The surface this nanobody covers is largely helical, with leucine and isoleucine side chains lying beside polar residues, a short strand and some loops. It belongs to a GIY-YIG catalytic domain protein from Bacillota. Everything said here about structure and binding comes from computed predictions, not measurements.

Target: MCKVYALLCKDGSIYTGWTKDVQKRLKQHNDGKGAKYTKSHGPCTLLCTWECLSPSHALKLEYQIKKLSHEQKLILIENTKIKKSPSHF

Starting nanobody: QVQLVESGGGLVQAGGSLRLSCAASGFTIDGYDMGWYRQAPGKEREFVAAISWIFGKTYYADSVKGRFTISRDNAKNTVYLQMNSLKPEDTAVYYCAVIELGGGYRLSDVLYWGQGTQVTVSS

Structure prediction before any mutation:
């Protein structure tokens, strides 16, 4: 299952990517082996994920998130976190 | 297996109201645009309403604007269509749909269709 993810980096910036394995990818980022951005701005923590039925959808979802301003990303991520509240675990 | 199951259809008098539900399974609707379409006997399926994944913006066909309201509840993995001030021309089978991101809301942009629920509005 493909997932789009959002990371909070040490400098307060938000990195967006996609992967088939979120745990492995987060480790790669924080080991300095993920992306130039997260290497320069790490360490990063996982904020949320979105499940995607295909890599094609994951790319489109990632693109839409990346077009957002920083403030819009924060609002989107917070709305996603609220909908995944502990009452669903 | 992606499934969309509509419910809440039925027979209603003109001027009445009806609420349709679309329960999704096999995927999470958070991350997808969702919509409602309808097909009257002998006519092509047509767009009714959509709700975007990003910030929940809503879009309506001119014929239903002001009368119908689409909403989504990502926690329940469900999409709704509140239909008020119903008219006989609203009589159709109503279909829930998963819509491709970044496109329009044309029939060709639909990724998955529900089974449909009948709405009949009598005079």
């Amino acid at each position: 299952m493909c997932k789009v993810y959002a990371l909070l980096c040490k400098d307060g910036s938000i990195y967006t990517g996609w992967t088939k394995d979120v745990q492995k990818r987060l480790k790669q980022h924080n080991d300095g082996k993920g992306a130039k951005y997260t290497k320069s701005h790490g360490p990063c923590t996982l904020l949320c994920t979105w499940e995607c039925l295909s890599p094609s959808h994951a790319l489109k979802l990632e693109y839409q998130i990346k077009k957002l301003s920083h403030e819009q990303k924060l609002i989107l991520i917070e709305n996603t976190k609220i909908k995944k509240s502990p009452s669903h675990f | 297996q992606v499934q969309l199951v509509e419910s809440g259809g039925g027979l209603v008098q003109a001027g009445g109201s009806l609420r349709l539900s679309c329960a999704a399974s096999g995927f999470t609707i958070d991350g997808y645009d969702m919509g409602w379409y309808r097909q009257a006997p002998g006519k092509e399926r047509e767009f009714v309403a959509a709700i975007s994944w990003i910030f929940g913006k809503t879009y309506y066909a001119d014929s239903v604007k002001g009368r119908f309201t689409i909403s989504r509840d990502n926690a329940k993995n469900t999409v709704y269509l509140q239909m008020n001030s119903l008219k006989p021309e609203d009589t159709a089978v109503y279909y829930c749909a998963v819509i491709e991101l970044g496109g329009g809301y044309r029939l060709s942009d639909v990724l998955y269709w529900g089974q449909g629920t009948q709405v009949t509005v009598s005079s």

Numbering is sequential along each chain, not by an antibody scheme. Each mutant is built on and compared with the template, the best design so far.

The first mutant, L101I, comes out behind in the prediction. The binder's CDR3 Leu101 rests against the target's His57, Lys60, Leu61 and Gln64, whereas the isoleucine version cannot be placed reliably. Isoleucine is equally hydrophobic but branches nearer the backbone, so shape probably matters here.

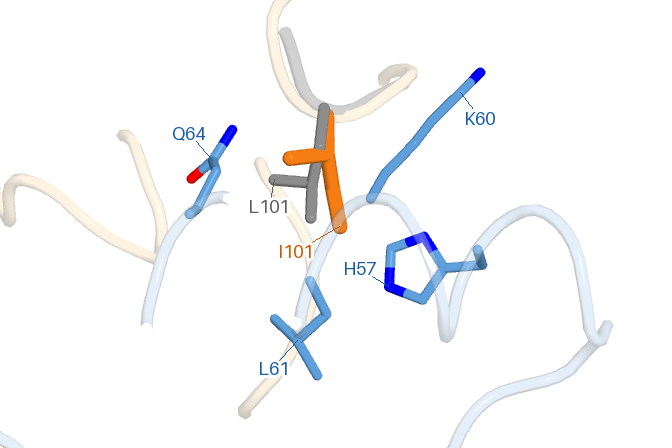
L101I overlaid on the template's pose near target His57, Lys60, Leu61 and Gln64, with the old side chain gray, the new one orange and target residues blue. Dashes in these pictures mark polar contacts in a single prediction; the discussion ignores those that don't recur across predictions.

With G26L and Y32W in CDR1, predicted binding is reduced. Gly26 only grazes the target's Leu53, while Tyr32 hydrogen-bonds to that residue's backbone and lies against it and His57. Both substitutions add bulk, but without a dependable pose neither can be singled out.

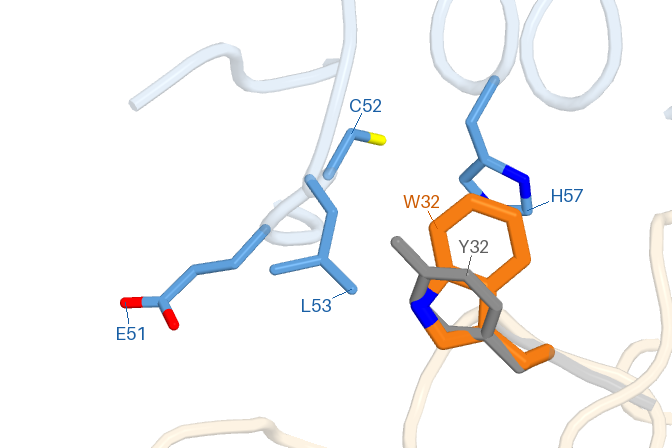
Y32W overlaid on the template's pose beside target Leu53 and His57.

G104D in CDR3 scores far above the template and replaces it. Neither glycine nor aspartate holds a steady target contact, and the binder's Phe55 even loses touch with the target's Ile75, so contacts do not explain the gain. Aspartate might restrain the loop or complement the lysine-rich target from a distance.

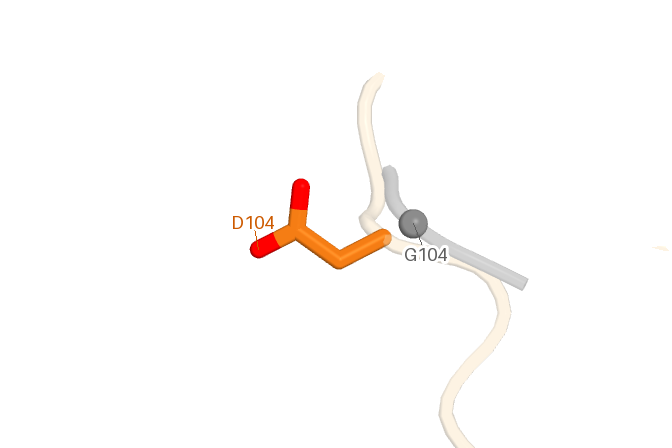
G104D, with no target residue close enough to draw.

Y105F leaves predicted binding essentially unchanged, and the template stays. Neither CDR3 ring engages the target steadily, so the hydroxyl appears dispensable. The binder's Phe55 regains the target's Ile75, with no evident benefit.

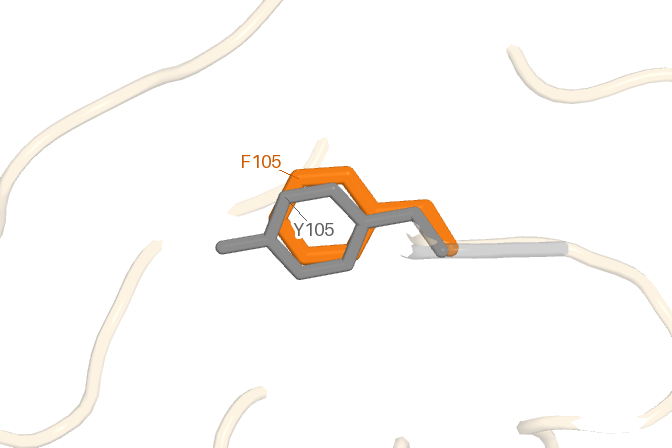
Y105F, with no target residue within drawing range.

Y32F with I54L is far less likely to bind, by the model. Phe32 still meets the target's Leu53 and His57 but lacks the hydroxyl for the hydrogen bond. In CDR2, Leu54 touches the target's Leu68 and Leu76, as isoleucine does. The lost bond or an altered fit could contribute, and the pair cannot separate them.

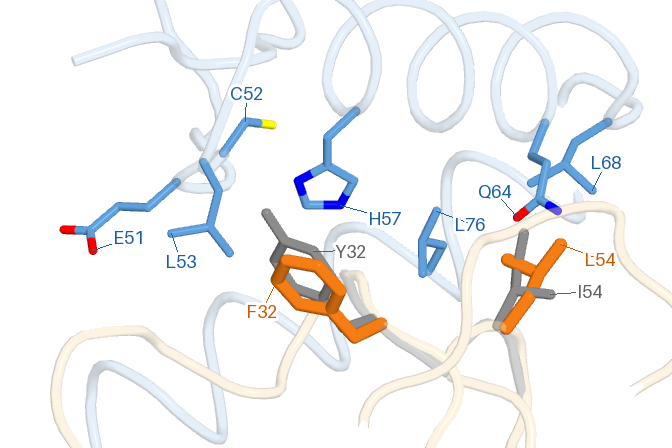
Y32F and I54L among target Leu53, His57, Leu68 and Leu76.

F55L with Y112K falls far behind in the prediction and yields no trustworthy pose. In the template, CDR2 Phe55 covers the target's Leu68, Gln72 and Leu76, and CDR3 Tyr112 leans on its Leu53. Losing either ring could weaken hydrophobic packing.

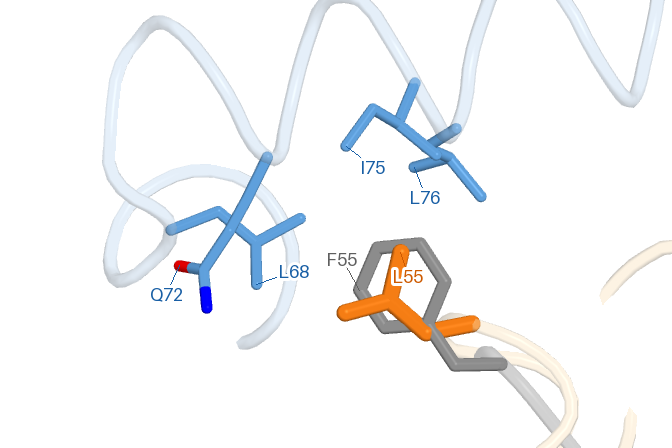
F55L beside target Leu68, Gln72, Ile75 and Leu76.

G56L in CDR2, together with D104R, sharply reduces predicted binding. Neither position has a lasting target contact before or after, though the binder's Trp53 loses a hydrogen bond to the target's Gln64. Reversing the charge at 104 or replacing a flexible glycine may act indirectly.

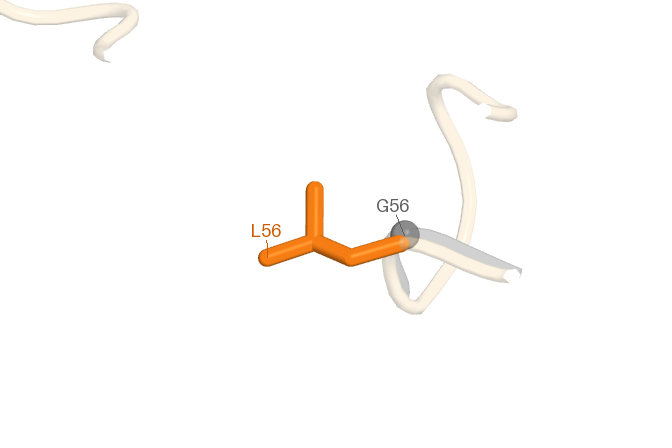
G56L, with no target residue near enough to show.

I54F alone scores far below the template. Isoleucine sits against the target's Leu68 and Leu76, but with phenylalanine the model finds no reliable arrangement. Both are nonpolar, which suggests that the larger, rigid ring fits poorly.

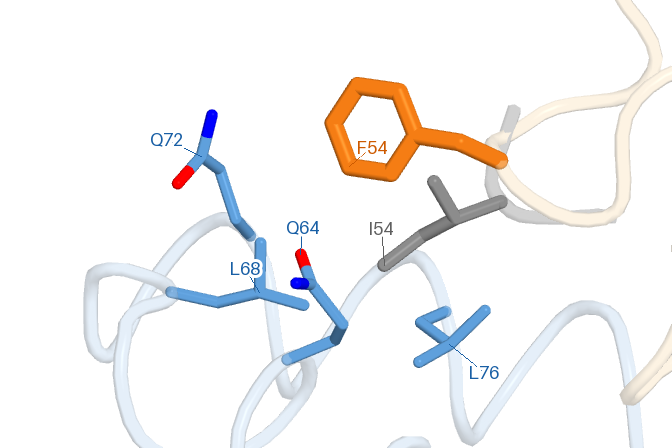
I54F near target Gln64, Leu68, Gln72 and Leu76.

D30H with F55I comes out behind in the prediction. In CDR1, His30 settles against the target's Trp50, which aspartate only brushes. Ile55, however, trades the ring's contacts with the target's Leu68, Gln72 and Leu76 for Asn79. The binder's Ile54 also loses Leu68, and its Trp53 shifts from Trp50 toward Gln64. Thinner coverage of the leucines is a plausible cause.

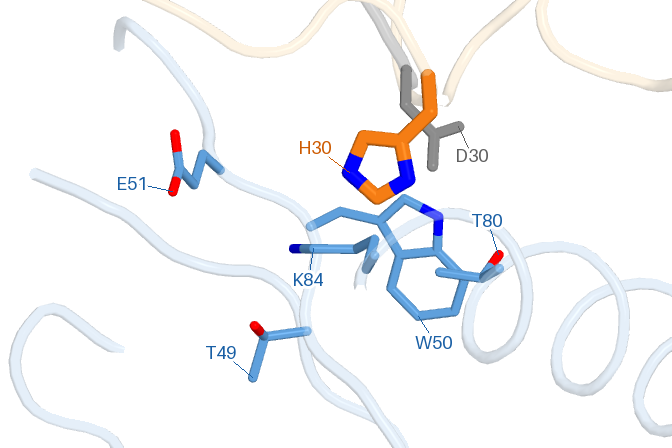
D30H near target Trp50, Glu51, Thr80 and Lys84.

With E100D and L107P in CDR3, predicted binding is improved, and both enter the template. Glu100 hydrogen-bonds to the target's His57 and lies along Lys60, while the shorter Asp100 forms a salt bridge with that lysine. The binder's Ile54 gains the target's Gln64, and Phe55 recovers Ile75. Position 107 has no steady contact either way, but proline could stiffen the loop, so the credit cannot be divided.

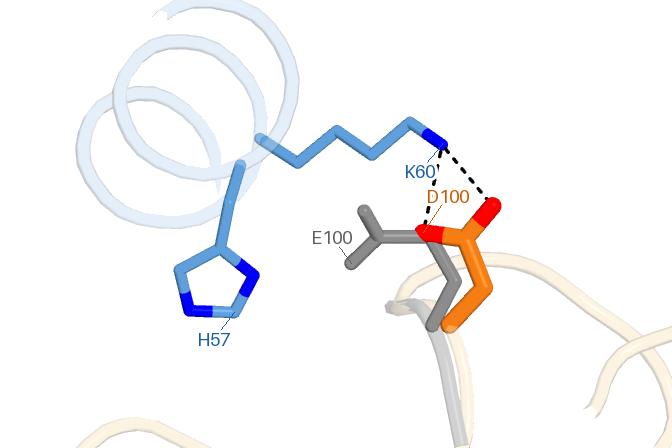
E100D beside target His57 and Lys60.

Y32S with L101N is much less likely to bind, by the model. Ser32 gives up the target's Leu53 and only skims His57, and Asn101 hardly reaches the four target residues that leucine covers. The binder's Val2 loses Leu53 too. New bonds from its Thr28 to the target's Glu51 and from Asp30 to Lys84 do not compensate. A polar amide may be a poor replacement for leucine's nonpolar surface.

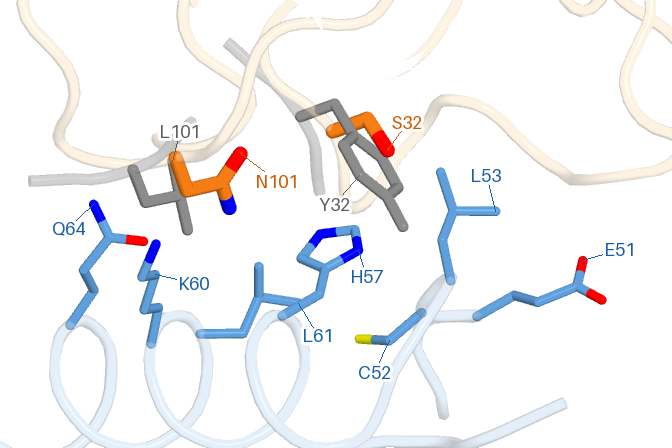
L101N and Y32S near target Leu53, His57, Lys60, Leu61 and Gln64.

Y32H with I54R scores far below the template, and its pose is uncertain. It replaces the tyrosine on the target's Leu53 and His57 and puts a charge where isoleucine meets Gln64, Leu68 and Leu76. Arginine seems ill suited to those leucines, though its effect is not isolated.

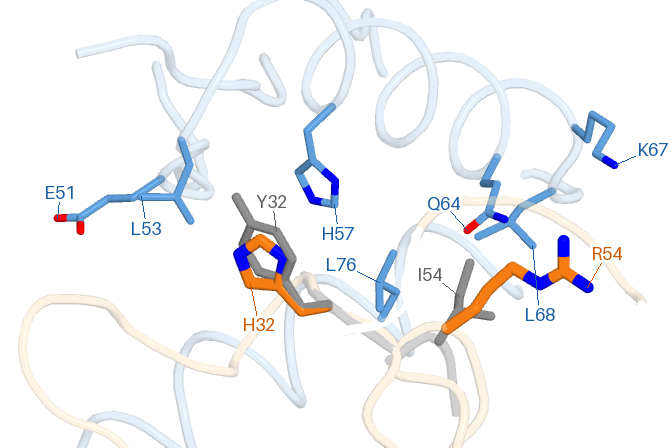
Y32H and I54R overlaid on the template's pose near target Leu53, His57, Leu68 and Leu76.

G31F with I54Y greatly reduces predicted binding. CDR1 Phe31 keeps glycine's backbone hydrogen bond to the target's His57 and adds packing on Trp50, Leu61 and Leu76. Tyr54 keeps the target's Leu68 but exchanges Gln64 and Leu76 for Gln72. Meanwhile the binder's Thr28, Trp53 and Phe55 lose Glu51, Trp50 and Leu68, respectively, so the new rings may be displacing their neighbors.

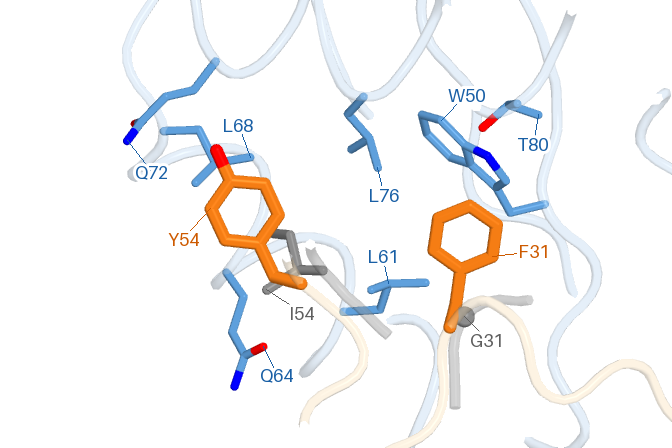
G31F and I54Y among target Trp50, Leu61, Leu68, Gln72 and Leu76.

D30F with I54L lands behind the template in the prediction. Phe30 presses on the target's Trp50, Asn79 and Thr80, where aspartate makes little contact, and Leu54 keeps both target leucines but drops Gln64. The binder's Trp53 loses Trp50, and Phe55 loses Ile75 and Leu76. The added contacts seem to come at CDR2's expense.

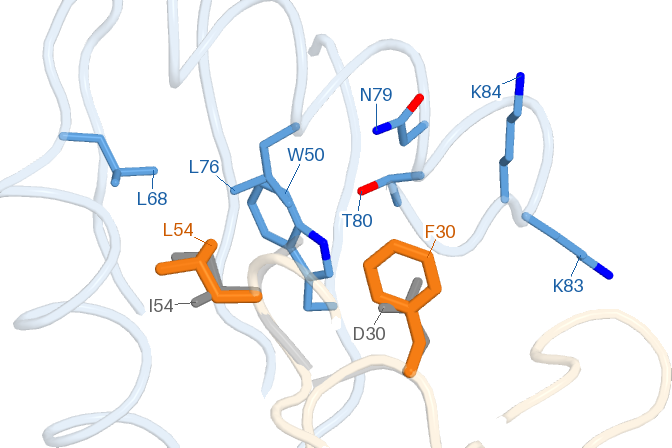
D30F and I54L among target Trp50, Leu68, Leu76, Asn79 and Thr80.

G31T with D100Y scores far below the template. Thr31 keeps the backbone bond, adds hydrogen bonds to the target's Glu51 and His57, and touches Trp50 and Leu61. As with Phe31, the binder's Thr28 and Trp53 each lose a contact. Tyr100 packs against and hydrogen-bonds to the target's Lys60 but cannot form a salt bridge. Crowding or lost charge pairing could be responsible.

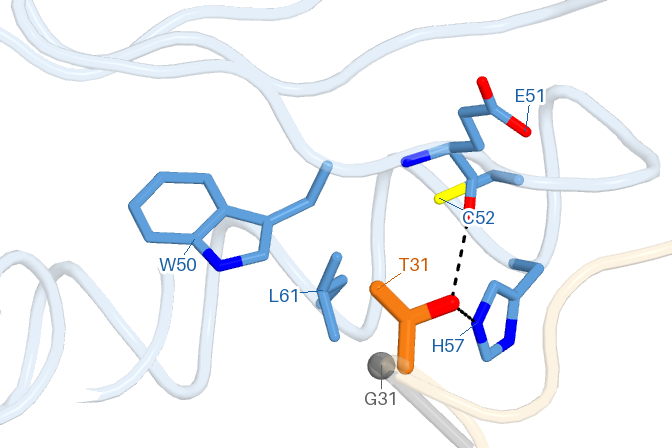
G31T beside target Trp50, Glu51, His57 and Leu61.

Y32S with F55W comes out ahead in the prediction and becomes the template. Ser32 again gives up the target's Leu53, while the broader Trp55 keeps Leu68, Ile75 and Leu76 and exchanges Gln72 for Phe89. The binder's Val2 and Trp53 each lose a contact, but Thr28 swaps packing for a backbone hydrogen bond to the target's Glu51, Asp30 pairs with Lys83, and framework Arg72 bonds to Ser85. Tryptophan is a plausible, though not isolated, source of the gain. Tyr32 is evidently dispensable here, which casts suspicion on L101N in the earlier pairing.

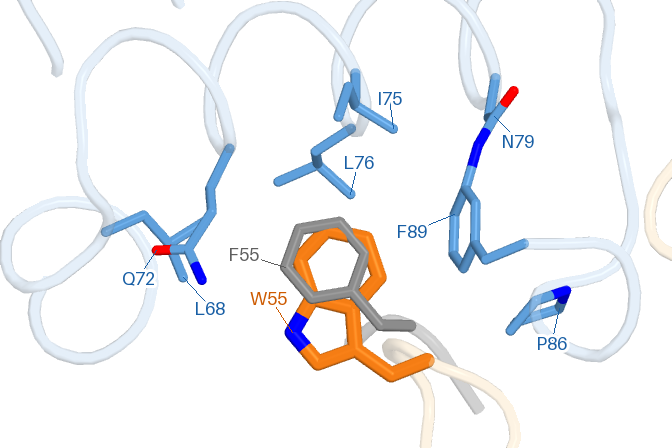
F55W among target Leu68, Ile75, Leu76 and Phe89.

T28G with I54T is far less likely to bind, by the model, and has no dependable pose. Glycine may loosen CDR1 where Thr28 bonds to the target's Glu51, and threonine offers less nonpolar surface than isoleucine to the target's Leu68 and Leu76. Either could matter.

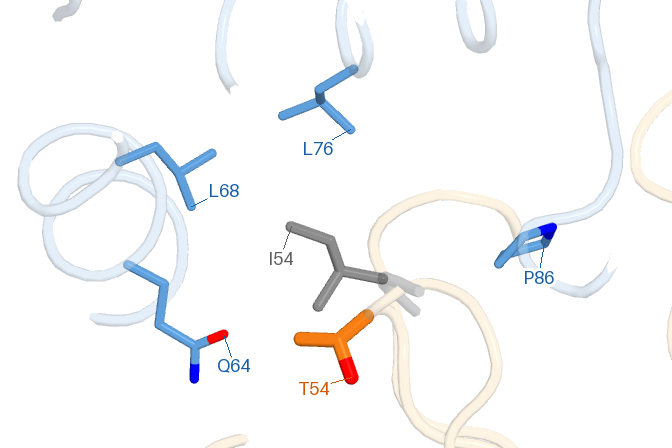
I54T overlaid on the template's pose near target Gln64, Leu68 and Leu76.

The best design overall carries Y32S, F55W, E100D, G104D and L107P. Its predicted binding is greatly improved over the start, and its interface is modelled with confidence.

Final nanobody: QVQLVESGGGLVQAGGSLRLSCAASGFTIDGSDMGWYRQAPGKEREFVAAISWIWGKTYYADSVKGRFTISRDNAKNTVYLQMNSLKPEDTAVYYCAVIDLGGDYRPSDVLYWGQGTQVTVSS

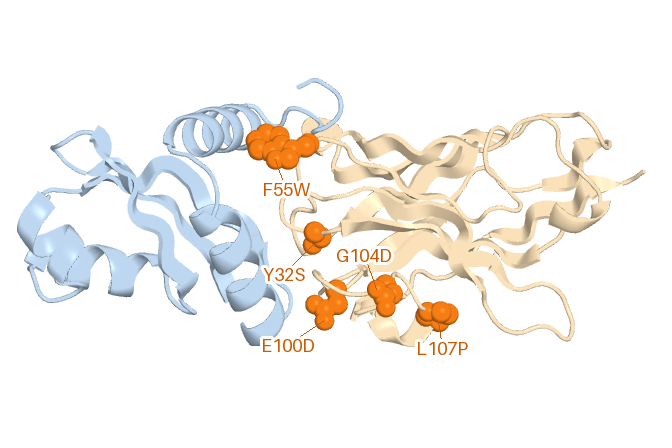
The final complex, with the target pale blue, the binder pale orange and side chains that differ from the start as orange spheres.

The predictions favor a binder whose CDR2 covers the target's hydrophobic patch: Trp53 on Leu61, Ile65 and Leu76, Ile54 on Leu68 and Leu76, and a large aromatic at 55, tryptophan in the best design, reaching Ile75 and Phe89. In CDR3 they favor Leu101 against the target's His57, Lys60 and Leu61, an acidic residue at 100 facing Lys60, and aspartate at 104 despite its lack of steady contacts. In CDR1, Thr28, Asp30 and Gly31 supply polar links to the target's Glu51, Lys83 and His57, while position 32 can be small alongside Trp55.

They disfavor replacing the binder's Ile54 or Leu101, even with an isomer, shrinking 55 to an aliphatic side chain, enlarging 30 or 31, and removing the negative charge at 100 or 104. Apart from I54F and L101I, these warnings rest on paired substitutions and are correspondingly tentative.